# Side-chain swaps in an antibody Fv against a plant leucine-rich repeat domain

The starting design is an antibody Fv modelled against a leucine-rich repeat domain from Pentapetalae, with both chains touching the target.

Target: MLKLRWTNLSGLVPLFLSQLTNLNFLDLSFNNLTGSITLELAKLTKLGALHLDRNKLIGTIPESFGAFIENDPDLYLSHNRLTGDIPKSLGYIKFTVIDFSRNQLTGDFSMFFWDK

Starting design: VH: QVQLQQSDAELVKPGASVKISCKASGYTFKRKYIHWAKQKPEQGLEWIGYIDLDDGDTKYNEKFKGKATLTADKSSSTAYMQLNSLTSEDSAVYFCKRRYFDHWGQGTTLTVSS VL: DIQMTQSPASLSVSVGETVTITCRASENTDLLVAWYQQKQGKSPQLLVYATIILSDGVPSRFSGSGSGTQYSLKINSLQSEDFGSYYCQHVLGYPYTFGGGTRLEIK

Computed backbone of the complex, before any changes:
């Protein structure tokens, strides 16, 4: 696991983190991270949880997160500046926990509950 | 390391049924989906469907409904595909696989005698 | 159903050349496209998933790209071990259809 919350991290989500494919927990919350969420984080298919909440992240939620279908993390993206529609690919994942609150996202959250 | 071990090659007569197995071992992922694909000798891969080993949820390619039946045994982490009313068009190599990651099974060759 | 139209059906190329294989989806696949390599008599192996993500152990001379309905696999500086068949597949909703395949042959 890797916990770097409250460490004054700034700049982009570090791309090298996508190389740590055995991570089961990644927490970068409560920092000053900016820019878009890198598509390559979808390589971390063993995550139980991903915390990117409470940063200054922009852009969309990556469609590549649809790759989490077999080992879905609890996904915490709240309190950022994320925009655009929530990818349809996420609607096929049996998430236990998702939190996209306090962003500028659009789209229909009912897709996560369609087959319930 | 994840391994998908399939049952041995089958030679069967037209009209018969066959049941191909796929045993998953070393599987550490939260969801245990097993997908199946068909490949005829000239090539071309066709997706047949998948089964969730934990809850038995299935999805089928409409082309294979009635031809294929997917089942699972949770205790042995084994998926099964039964193919019914076999014809020469069913002669192919059948693979089990994960949706995206790491491994395909080694394939099971089915020969339906003409 | 989303159809995957793969081209070309075959290529004859020399070692060291750069190759691009394309798949066109009949509708948007939300980047949920995988690429596989299959050697004669072997199971297919994953090269790329989610359009751009290289599977572990895949050489960096392979790359994926695309969005919407247009997707590509590129092989820079082709090596002798790269000859074989290549397939795309979308995995957005079912059925998860494959492209028709591309045979890559030595010439």
């Amino acid at each position: 696991m890797l916990k770097l919350r409250w460490t004054n991290l700034s700049g982009l989500v570090p791309l090298f983190l996508s190389q740590l494919t055995n991570l089961n927990f990644l927490d970068l919350s409560f920092n000053n991270l900016t820019g878009s969420i890198t598509l390559e984080l979808a390589k971390l298919t063993k995550l139980g949880a991903l915390h990117l909440d409470r940063n200054k992240l922009i852009g969309t939620i990556p469609e590549s997160f649809g790759a989490f279908i077999e080992n879905d993390p609890d996904l915490y993206l709240s309190h950022n500046r994320l925009t655009g529609d929530i990818p349809k690919s996420l609607g096929y994942i049996k998430f236990t926990v998702i939190d996209f609150s306090r962003n500028q996202l659009t789209g229909d959250f009912s897709m996560f509950f369609w087959d319930k | 390391q994840v391994q998908l071990q399939q049952s041995d090659a089958e030679l069967v007569k037209p009209g018969a049924s066959v049941k191909i197995s796929c045993k998953a071992s070393g599987y550490t992922f939260k969801r245990k989906y097993i997908h199946w694909a068909k490949q005829k000798p000239e090539q071309g891969l066709e997706w047949i469907g998948y089964i969730d080993l934990d809850d038995g949820d299935t999805k089928y390619n409409e082309k294979f409904k009635g031809k294929a039946t997917l089942t699972a045994d949770k205790s042995s982490s084994t998926a099964y595909m039964q193919l019914n009313s076999l014809t020469s068009e069913d002669s192919a190599v059948y693979f089990c696989k994960r949706r995206y990651f790491d491994h395909w099974g080694q394939g099971t060759t089915l020969t339906v005698s003409s | 159903d989303i159809q995957m139209t793969q081209s070309p059906a075959s290529l004859s190329v020399s070692v060291g050349e750069t190759v691009t294989i394309t798949c066109r989806a009949s509708e948007n696949t939300d980047l949920l496209v995988a690429w596989y390599q299959q050697k004669q008599g072997k199971s297919p192996q994953l090269l790329v998933y989610a359009t751009i993500i290289l599977s572990d152990g895949v050489p960096s001379r392979f790359s994926g790209s695309g969005s919407g309905t247009q997707y590509s696999l590129k092989i820079n500086s082709l090596q002798s071990e790269d000859f074989g068949s290549y397939y795309c597949q979308h995995v957005l909703g079912y059925p998860y259809t494959f492209g028709g395949g591309t045979r890559l042959e030595i010439k």

Residues are numbered sequentially along each chain. Heavy CDR-H1 and CDR-H3 meet the target's Ile69 and its Glu70–Asp72 loop, while CDR-H2 reaches target Lys94. The light chain rests on helical stretches around target Leu39, Glu63 and Ser89. All structures and outcomes here come from prediction, and none from laboratory measurement.

## Round 1: light p.Ile53Trp/p.Gly93Ser

With these swaps in CDR-L2 and CDR-L3, the variant ranks worse than the starting design. Light Ile53 lies against target Ala42 and Lys43, and light Gly93 grazes target Tyr92. Both replacements add bulk and may crowd the surface, but the variant has no reliable pose in which to check this.

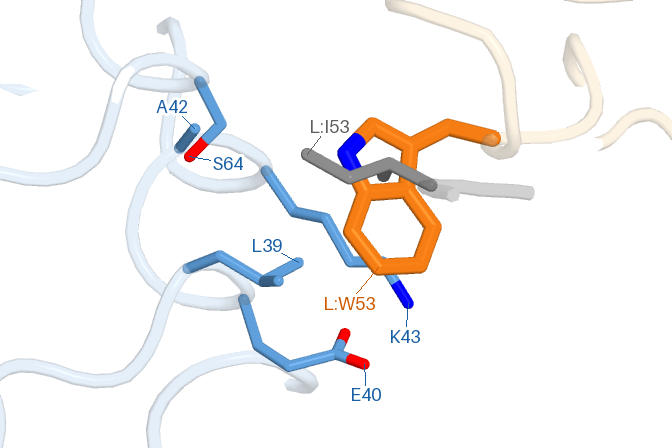
Light p.Ile53Trp near target Leu39, Ala42 and Lys43, with the old side chain gray, the new one orange and target residues blue. Only one of the repeated predictions is pictured each time, with dashes for its possible hydrogen bonds; the text counts only contacts that most of the models share.

## Round 2: heavy p.Lys30Leu and light p.Gly93Ile

Predicted affinity decreases sharply with this pair. Heavy Lys30, in CDR-H1, forms a salt bridge with target Asp72 and hydrogen bonds along the Glu70–Asp72 backbone. Leucine cannot supply the charge, and isoleucine adds a branched group beside target Tyr92. Either could explain why the complex is no longer modelled convincingly.

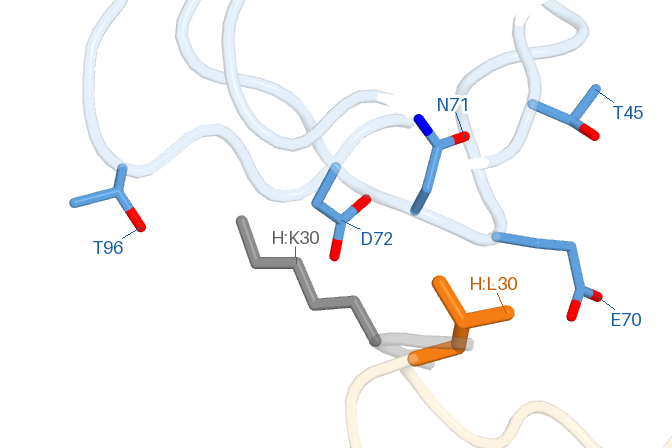
Heavy p.Lys30Leu beside target Glu70, Asn71 and Asp72.

## Round 3: light p.Leu32Tyr/p.Leu92Ser

Exchanging these leucines in CDR-L1 and CDR-L3 gives a design that ranks far worse. Light Leu32 contacts target Gly66 and Ser89, while light Leu92 contacts target Ser89 and Tyr92. The new placement is uncertain. Tyrosine may be too large for its space, and serine offers little of leucine's nonpolar surface.

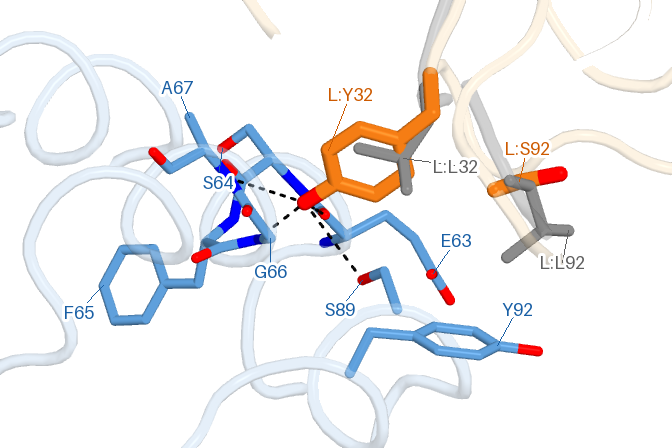
Light p.Leu32Tyr/p.Leu92Ser with target Gly66, Ser89 and Tyr92.

## Round 4: heavy p.Tyr27Phe and light p.Asp56Gln

This variant ranks worse. Neither position, in CDR-H1 and CDR-L2 respectively, touches the target consistently before or after the swap. Elsewhere, light Tyr94 gains contact with target Tyr92, and heavy Phe101 loses target Thr45. These shifts do not clearly explain the decline.

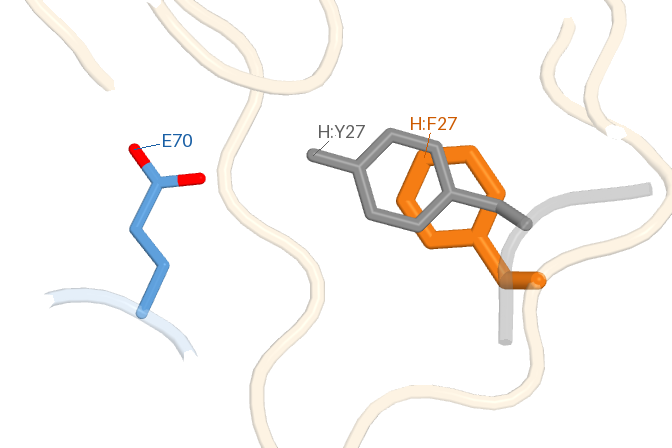
Heavy p.Tyr27Phe shown with target Glu70.

## Round 5: heavy p.Tyr33His and light p.Asp56Glu

The two swaps bring a large decrease in predicted affinity, and no dependable pose emerges. Heavy Tyr33, in CDR-H1, rests against target Ile69 and Glu70, which a smaller, more polar histidine may cover less well. Light Asp56 has no lasting contact, although an indirect effect cannot be excluded.

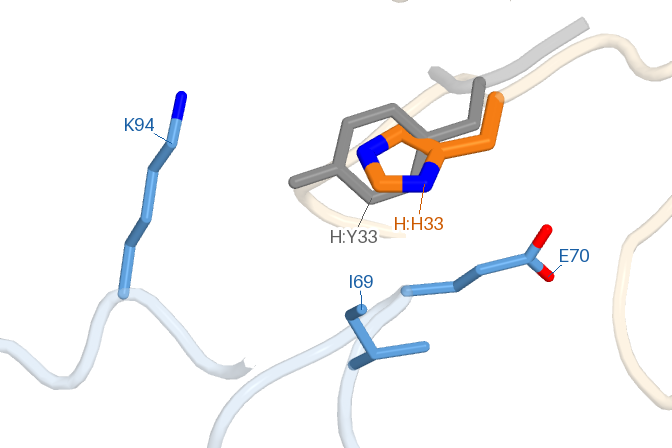
Heavy p.Tyr33His near target Ile69, Glu70 and Lys94.

## Round 6: heavy p.Tyr100Arg and light p.Ile52Leu

The resulting design ranks far worse and cannot be placed with confidence. Heavy Tyr100, in CDR-H3, covers target Ala67, and light Ile52, in CDR-L2, meets target Leu39. Arginine would bring charge to a small nonpolar patch, a plausible mismatch, while leucine changes the shape of the other hydrophobic contact.

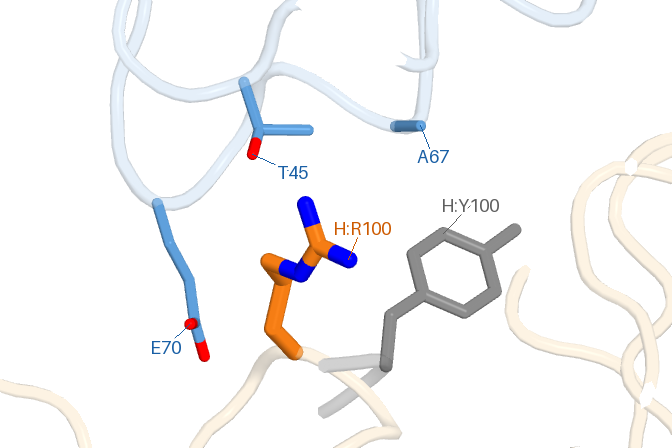
Heavy p.Tyr100Arg, laid onto the earlier design's pose, with target Thr45, Ala67 and Glu70.

## Round 7: light p.Tyr49His/p.Leu92Ala

Predicted affinity decreases steeply when both side chains shrink. Light Tyr49, a framework residue, brushes target Ala42, Lys43, Thr45 and Ala67. Alanine at light position 92 probably falls short of target Ser89 and Tyr92. Lost surface coverage is a reasonable inference, though the pose is too uncertain to confirm it.

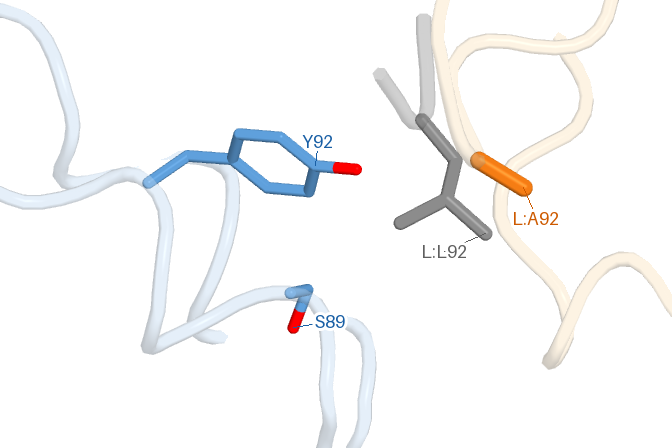
Light p.Leu92Ala beside target Ser89 and Tyr92.

## Round 8: heavy p.Arg99Ser and light p.Leu32Asn

This combination ranks about the same as the starting design, which remains the best design so far. Heavy Arg99, in CDR-H3, touches target Ile69 and hydrogen bonds to the Gly66 backbone and to Glu70; serine simply rests against Glu70. Light Asn32 only skims target Glu63 and Ser89.

Light Asp30 also loses its hydrogen bonds to the backbone of target Lys88 and Ser89, and light Tyr94 replaces light Leu92 against target Tyr92. The lost interactions appear dispensable in this setting.

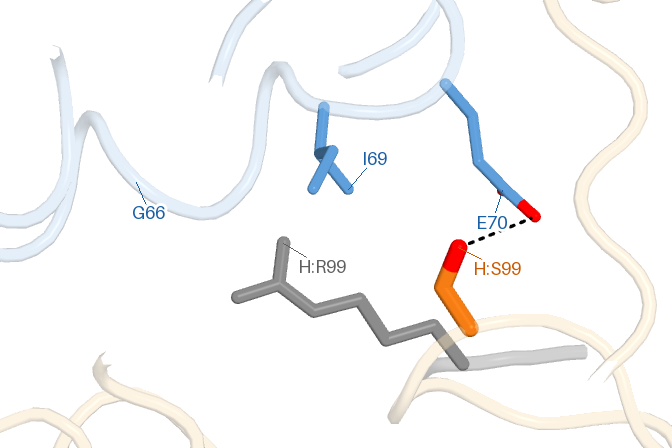
Heavy p.Arg99Ser with target Gly66, Ile69 and Glu70.

## Round 9: heavy p.Tyr33Thr/p.Asp57Glu

With these swaps the design ranks far worse, and its binding mode is unresolved. Threonine removes the ring that heavy Tyr33 lays against target Ile69 and Glu70. Heavy Asp57, in CDR-H2, is at the edge of contact with target Lys94, and glutamate keeps its charge. The ring is the likelier loss, but it is not tested alone.

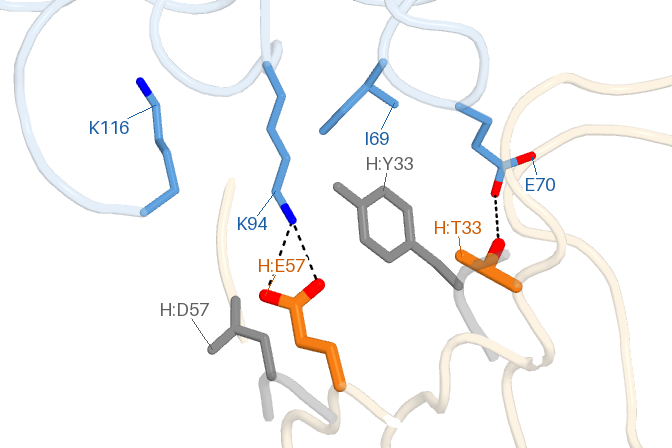
Heavy p.Tyr33Thr/p.Asp57Glu near target Ile69, Glu70 and Lys94.

## Round 10: heavy p.Arg98His and light p.Ile52Thr

Predicted affinity decreases, and the variant finds no trustworthy pose. Heavy Arg98, in CDR-H3, forms a salt bridge with target Glu70 that a shorter, mostly neutral histidine is unlikely to maintain. Threonine also offers target Leu39 less hydrophobic surface than light Ile52 does.

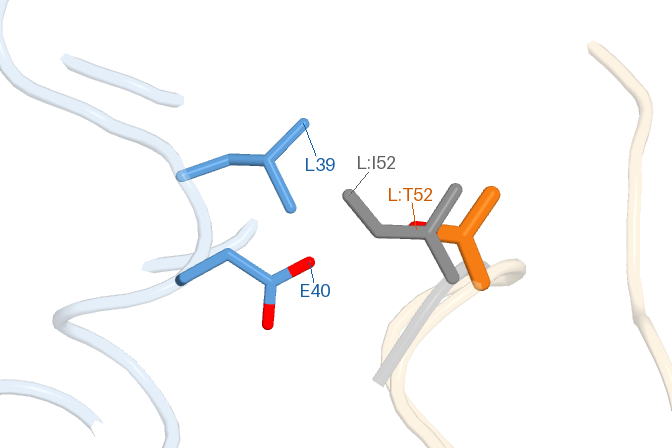
Light p.Ile52Thr beside target Leu39 and Glu40.

## Round 11: heavy p.Arg31Lys/p.Asp52Gly

This pair ranks far worse, leaving the docking in doubt. Heavy Arg31, in CDR-H1, links target Glu70, Asp72 and Lys94, with a salt bridge to Asp72 and a hydrogen bond to the Lys94 backbone. Lysine keeps the charge but lacks arginine's broad hydrogen-bonding head. Glycine removes the carboxylate with which heavy Asp52 pairs with target Lys94.

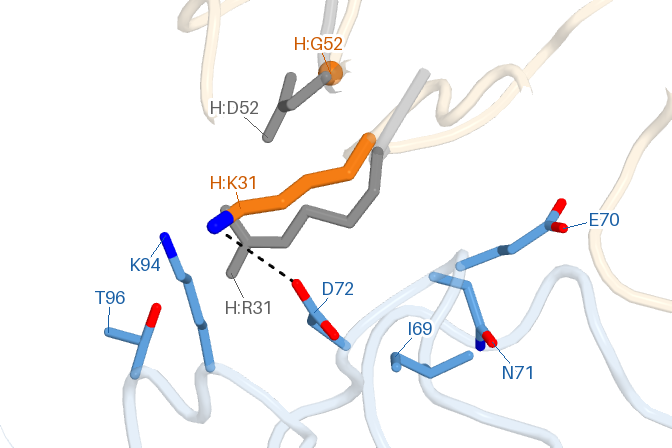
Heavy p.Arg31Lys/p.Asp52Gly with target Glu70, Asp72 and Lys94.

## Round 12: heavy p.Phe29Tyr/p.Tyr33Phe

Adding one hydroxyl and removing another in CDR-H1 greatly decreases predicted affinity. Heavy Phe29 rests on target Asn71, and heavy Tyr33 on target Ile69 and Glu70. The variant yields no credible pose, and the original contacts do not explain so large an effect. Keeping both rings is evidently not enough.

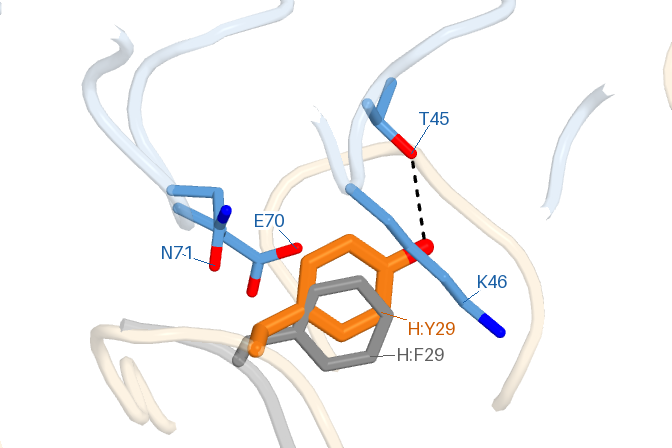
Heavy p.Phe29Tyr near target Thr45, Glu70 and Asn71.

## Round 13: heavy p.Tyr27Phe/p.Arg31Lys

Combined, these CDR-H1 swaps rank far worse. Heavy Tyr27 makes no regular target contact, and its swap leaves a defined pose in round 4, whereas both variants carrying heavy Lys31 lack one. This suggests that arginine's reach between target Asp72 and Lys94 matters beyond its charge, although no variant isolates it.

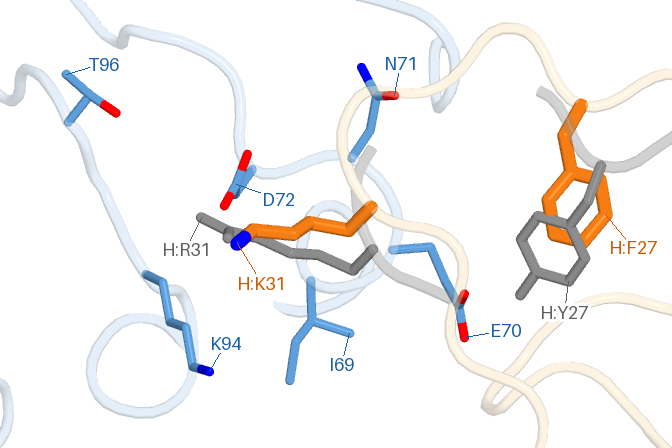
Heavy p.Arg31Lys/p.Tyr27Phe with target Glu70, Asp72 and Lys94.

## Round 14: heavy p.Arg99Leu and light p.Val91Thr

The variant ranks better and becomes the best design so far, so both swaps carry forward. Heavy Leu99 gives up arginine's contacts with target Gly66 and Ile69 but keeps the backbone hydrogen bond to Glu70. Heavy Tyr100 gains contact with Ile69 and its own backbone hydrogen bond to Glu70, and heavy Tyr33 reaches target Lys94.

Light position 91, in CDR-L3, makes no sustained target contact as either residue. Light Asp30 loses its hydrogen bonds to target Lys88 and Ser89, and light Leu31 leaves target Glu63. Closer seating of CDR-H3 may outweigh these losses, but neither swap can take sole credit.

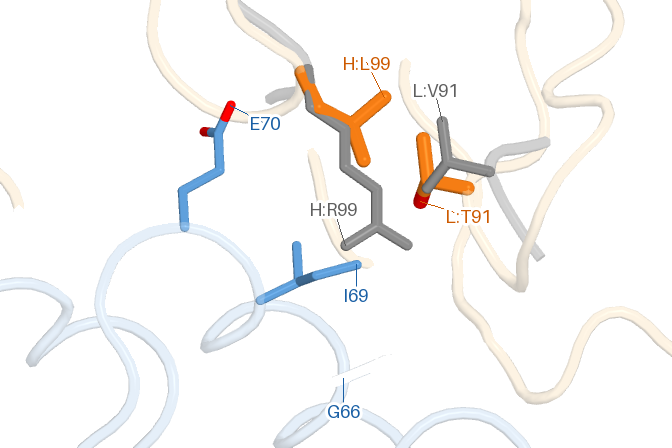
Heavy p.Arg99Leu and light p.Val91Thr, with target Gly66, Ile69 and Glu70.

## Round 15: light p.Leu32Trp/p.Leu92Glu

Against the round 14 design, predicted affinity decreases markedly, and the pose becomes unreliable. In that design, light Leu32 touches target Gly66 and light Leu92 touches target Ser89. Tryptophan may overfill the first site, as tyrosine may in round 3, while glutamate puts a charge where a nonpolar side chain sits.

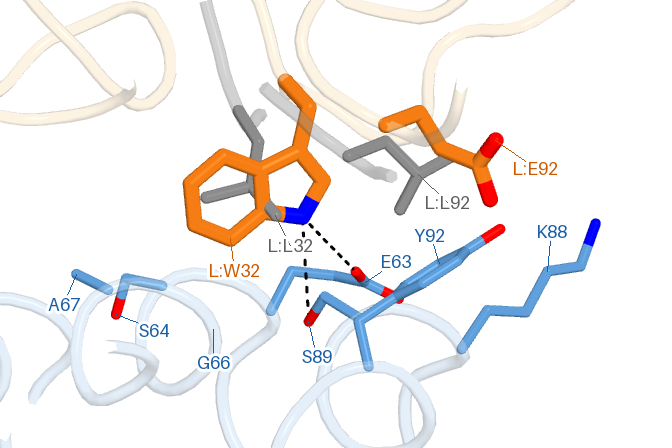
Light p.Leu32Trp/p.Leu92Glu near target Gly66, Ser89 and Tyr92.

## Round 16: heavy p.Phe101Glu and light p.Asp30Tyr

Predicted affinity increases over the round 14 design, and both swaps are kept. In CDR-H3, heavy Phe101 lies against target Thr45 and Glu70; glutamate instead makes a backbone hydrogen bond to Glu70. Heavy Phe29 takes up contact with Thr45 and Glu70. Heavy Lys30 no longer leans on target Asn71, nor heavy Tyr33 on Ile69.

In CDR-L1, light Asp30 touches target Glu63, whereas tyrosine spans Glu63 and Lys88. Replacing an acid beside an acid with a broad neutral ring plausibly helps, though the two swaps' contributions cannot be separated.

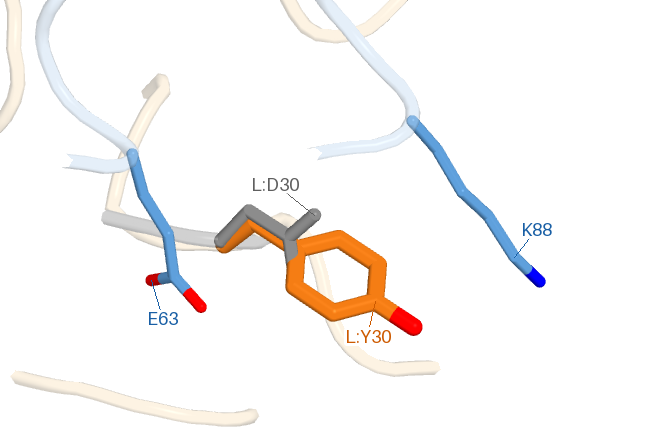
Light p.Asp30Tyr with target Glu63 and Lys88.

## The final design

The best design overall carries heavy p.Arg99Leu/p.Phe101Glu and light p.Asp30Tyr/p.Val91Thr. It ranks far better than the start, and its interface is predicted with moderate confidence.

Final design: VH: QVQLQQSDAELVKPGASVKISCKASGYTFKRKYIHWAKQKPEQGLEWIGYIDLDDGDTKYNEKFKGKATLTADKSSSTAYMQLNSLTSEDSAVYFCKRLYEDHWGQGTTLTVSS VL: DIQMTQSPASLSVSVGETVTITCRASENTYLLVAWYQQKQGKSPQLLVYATIILSDGVPSRFSGSGSGTQYSLKINSLQSEDFGSYYCQHTLGYPYTFGGGTRLEIK

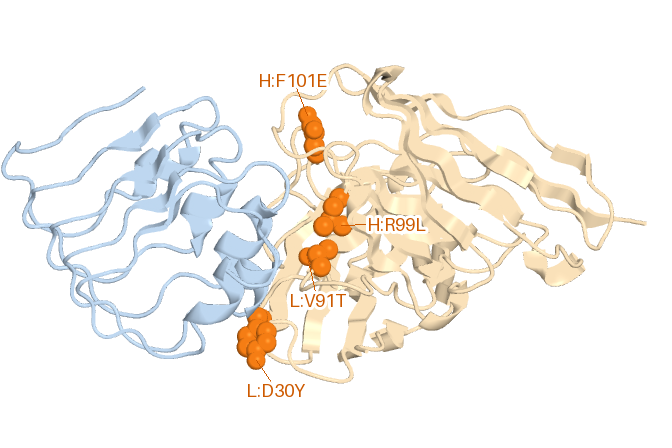
The whole final complex, with the target pale blue, the binder pale orange and side chains that differ from the start as orange spheres.

## What the target wants from a binder

The predictions favor a heavy chain that holds the target's Glu70–Asp72 loop and Lys94. Heavy Lys30 and Arg31 supply positive charge to Asp72, and heavy Arg98 does so to Glu70. Heavy Asp52, Asp55 and Asp57 surround Lys94 with negative charge. Heavy residues 99 to 101 engage Glu70 through backbone hydrogen bonds, so position 99 needs no charge and position 101 no ring. Aromatic side chains are favored at heavy Phe29, Tyr33 and Tyr100.

On the light chain, the models favor Tyr30 across target Glu63 and Lys88. Medium-sized aliphatic residues suit the helices: light Ile52 against target Leu39, light Ile53 against Ala42 and Lys43, and light Leu92 against Ser89.

The predictions argue against large rings at light positions 32 and 53, small or charged residues at light 92, added side chains at light 93, and removal of the salt bridges. Even conservative swaps at heavy 29, 31 and 33 warrant caution. Because every round changes two residues, these preferences for individual positions remain inferences.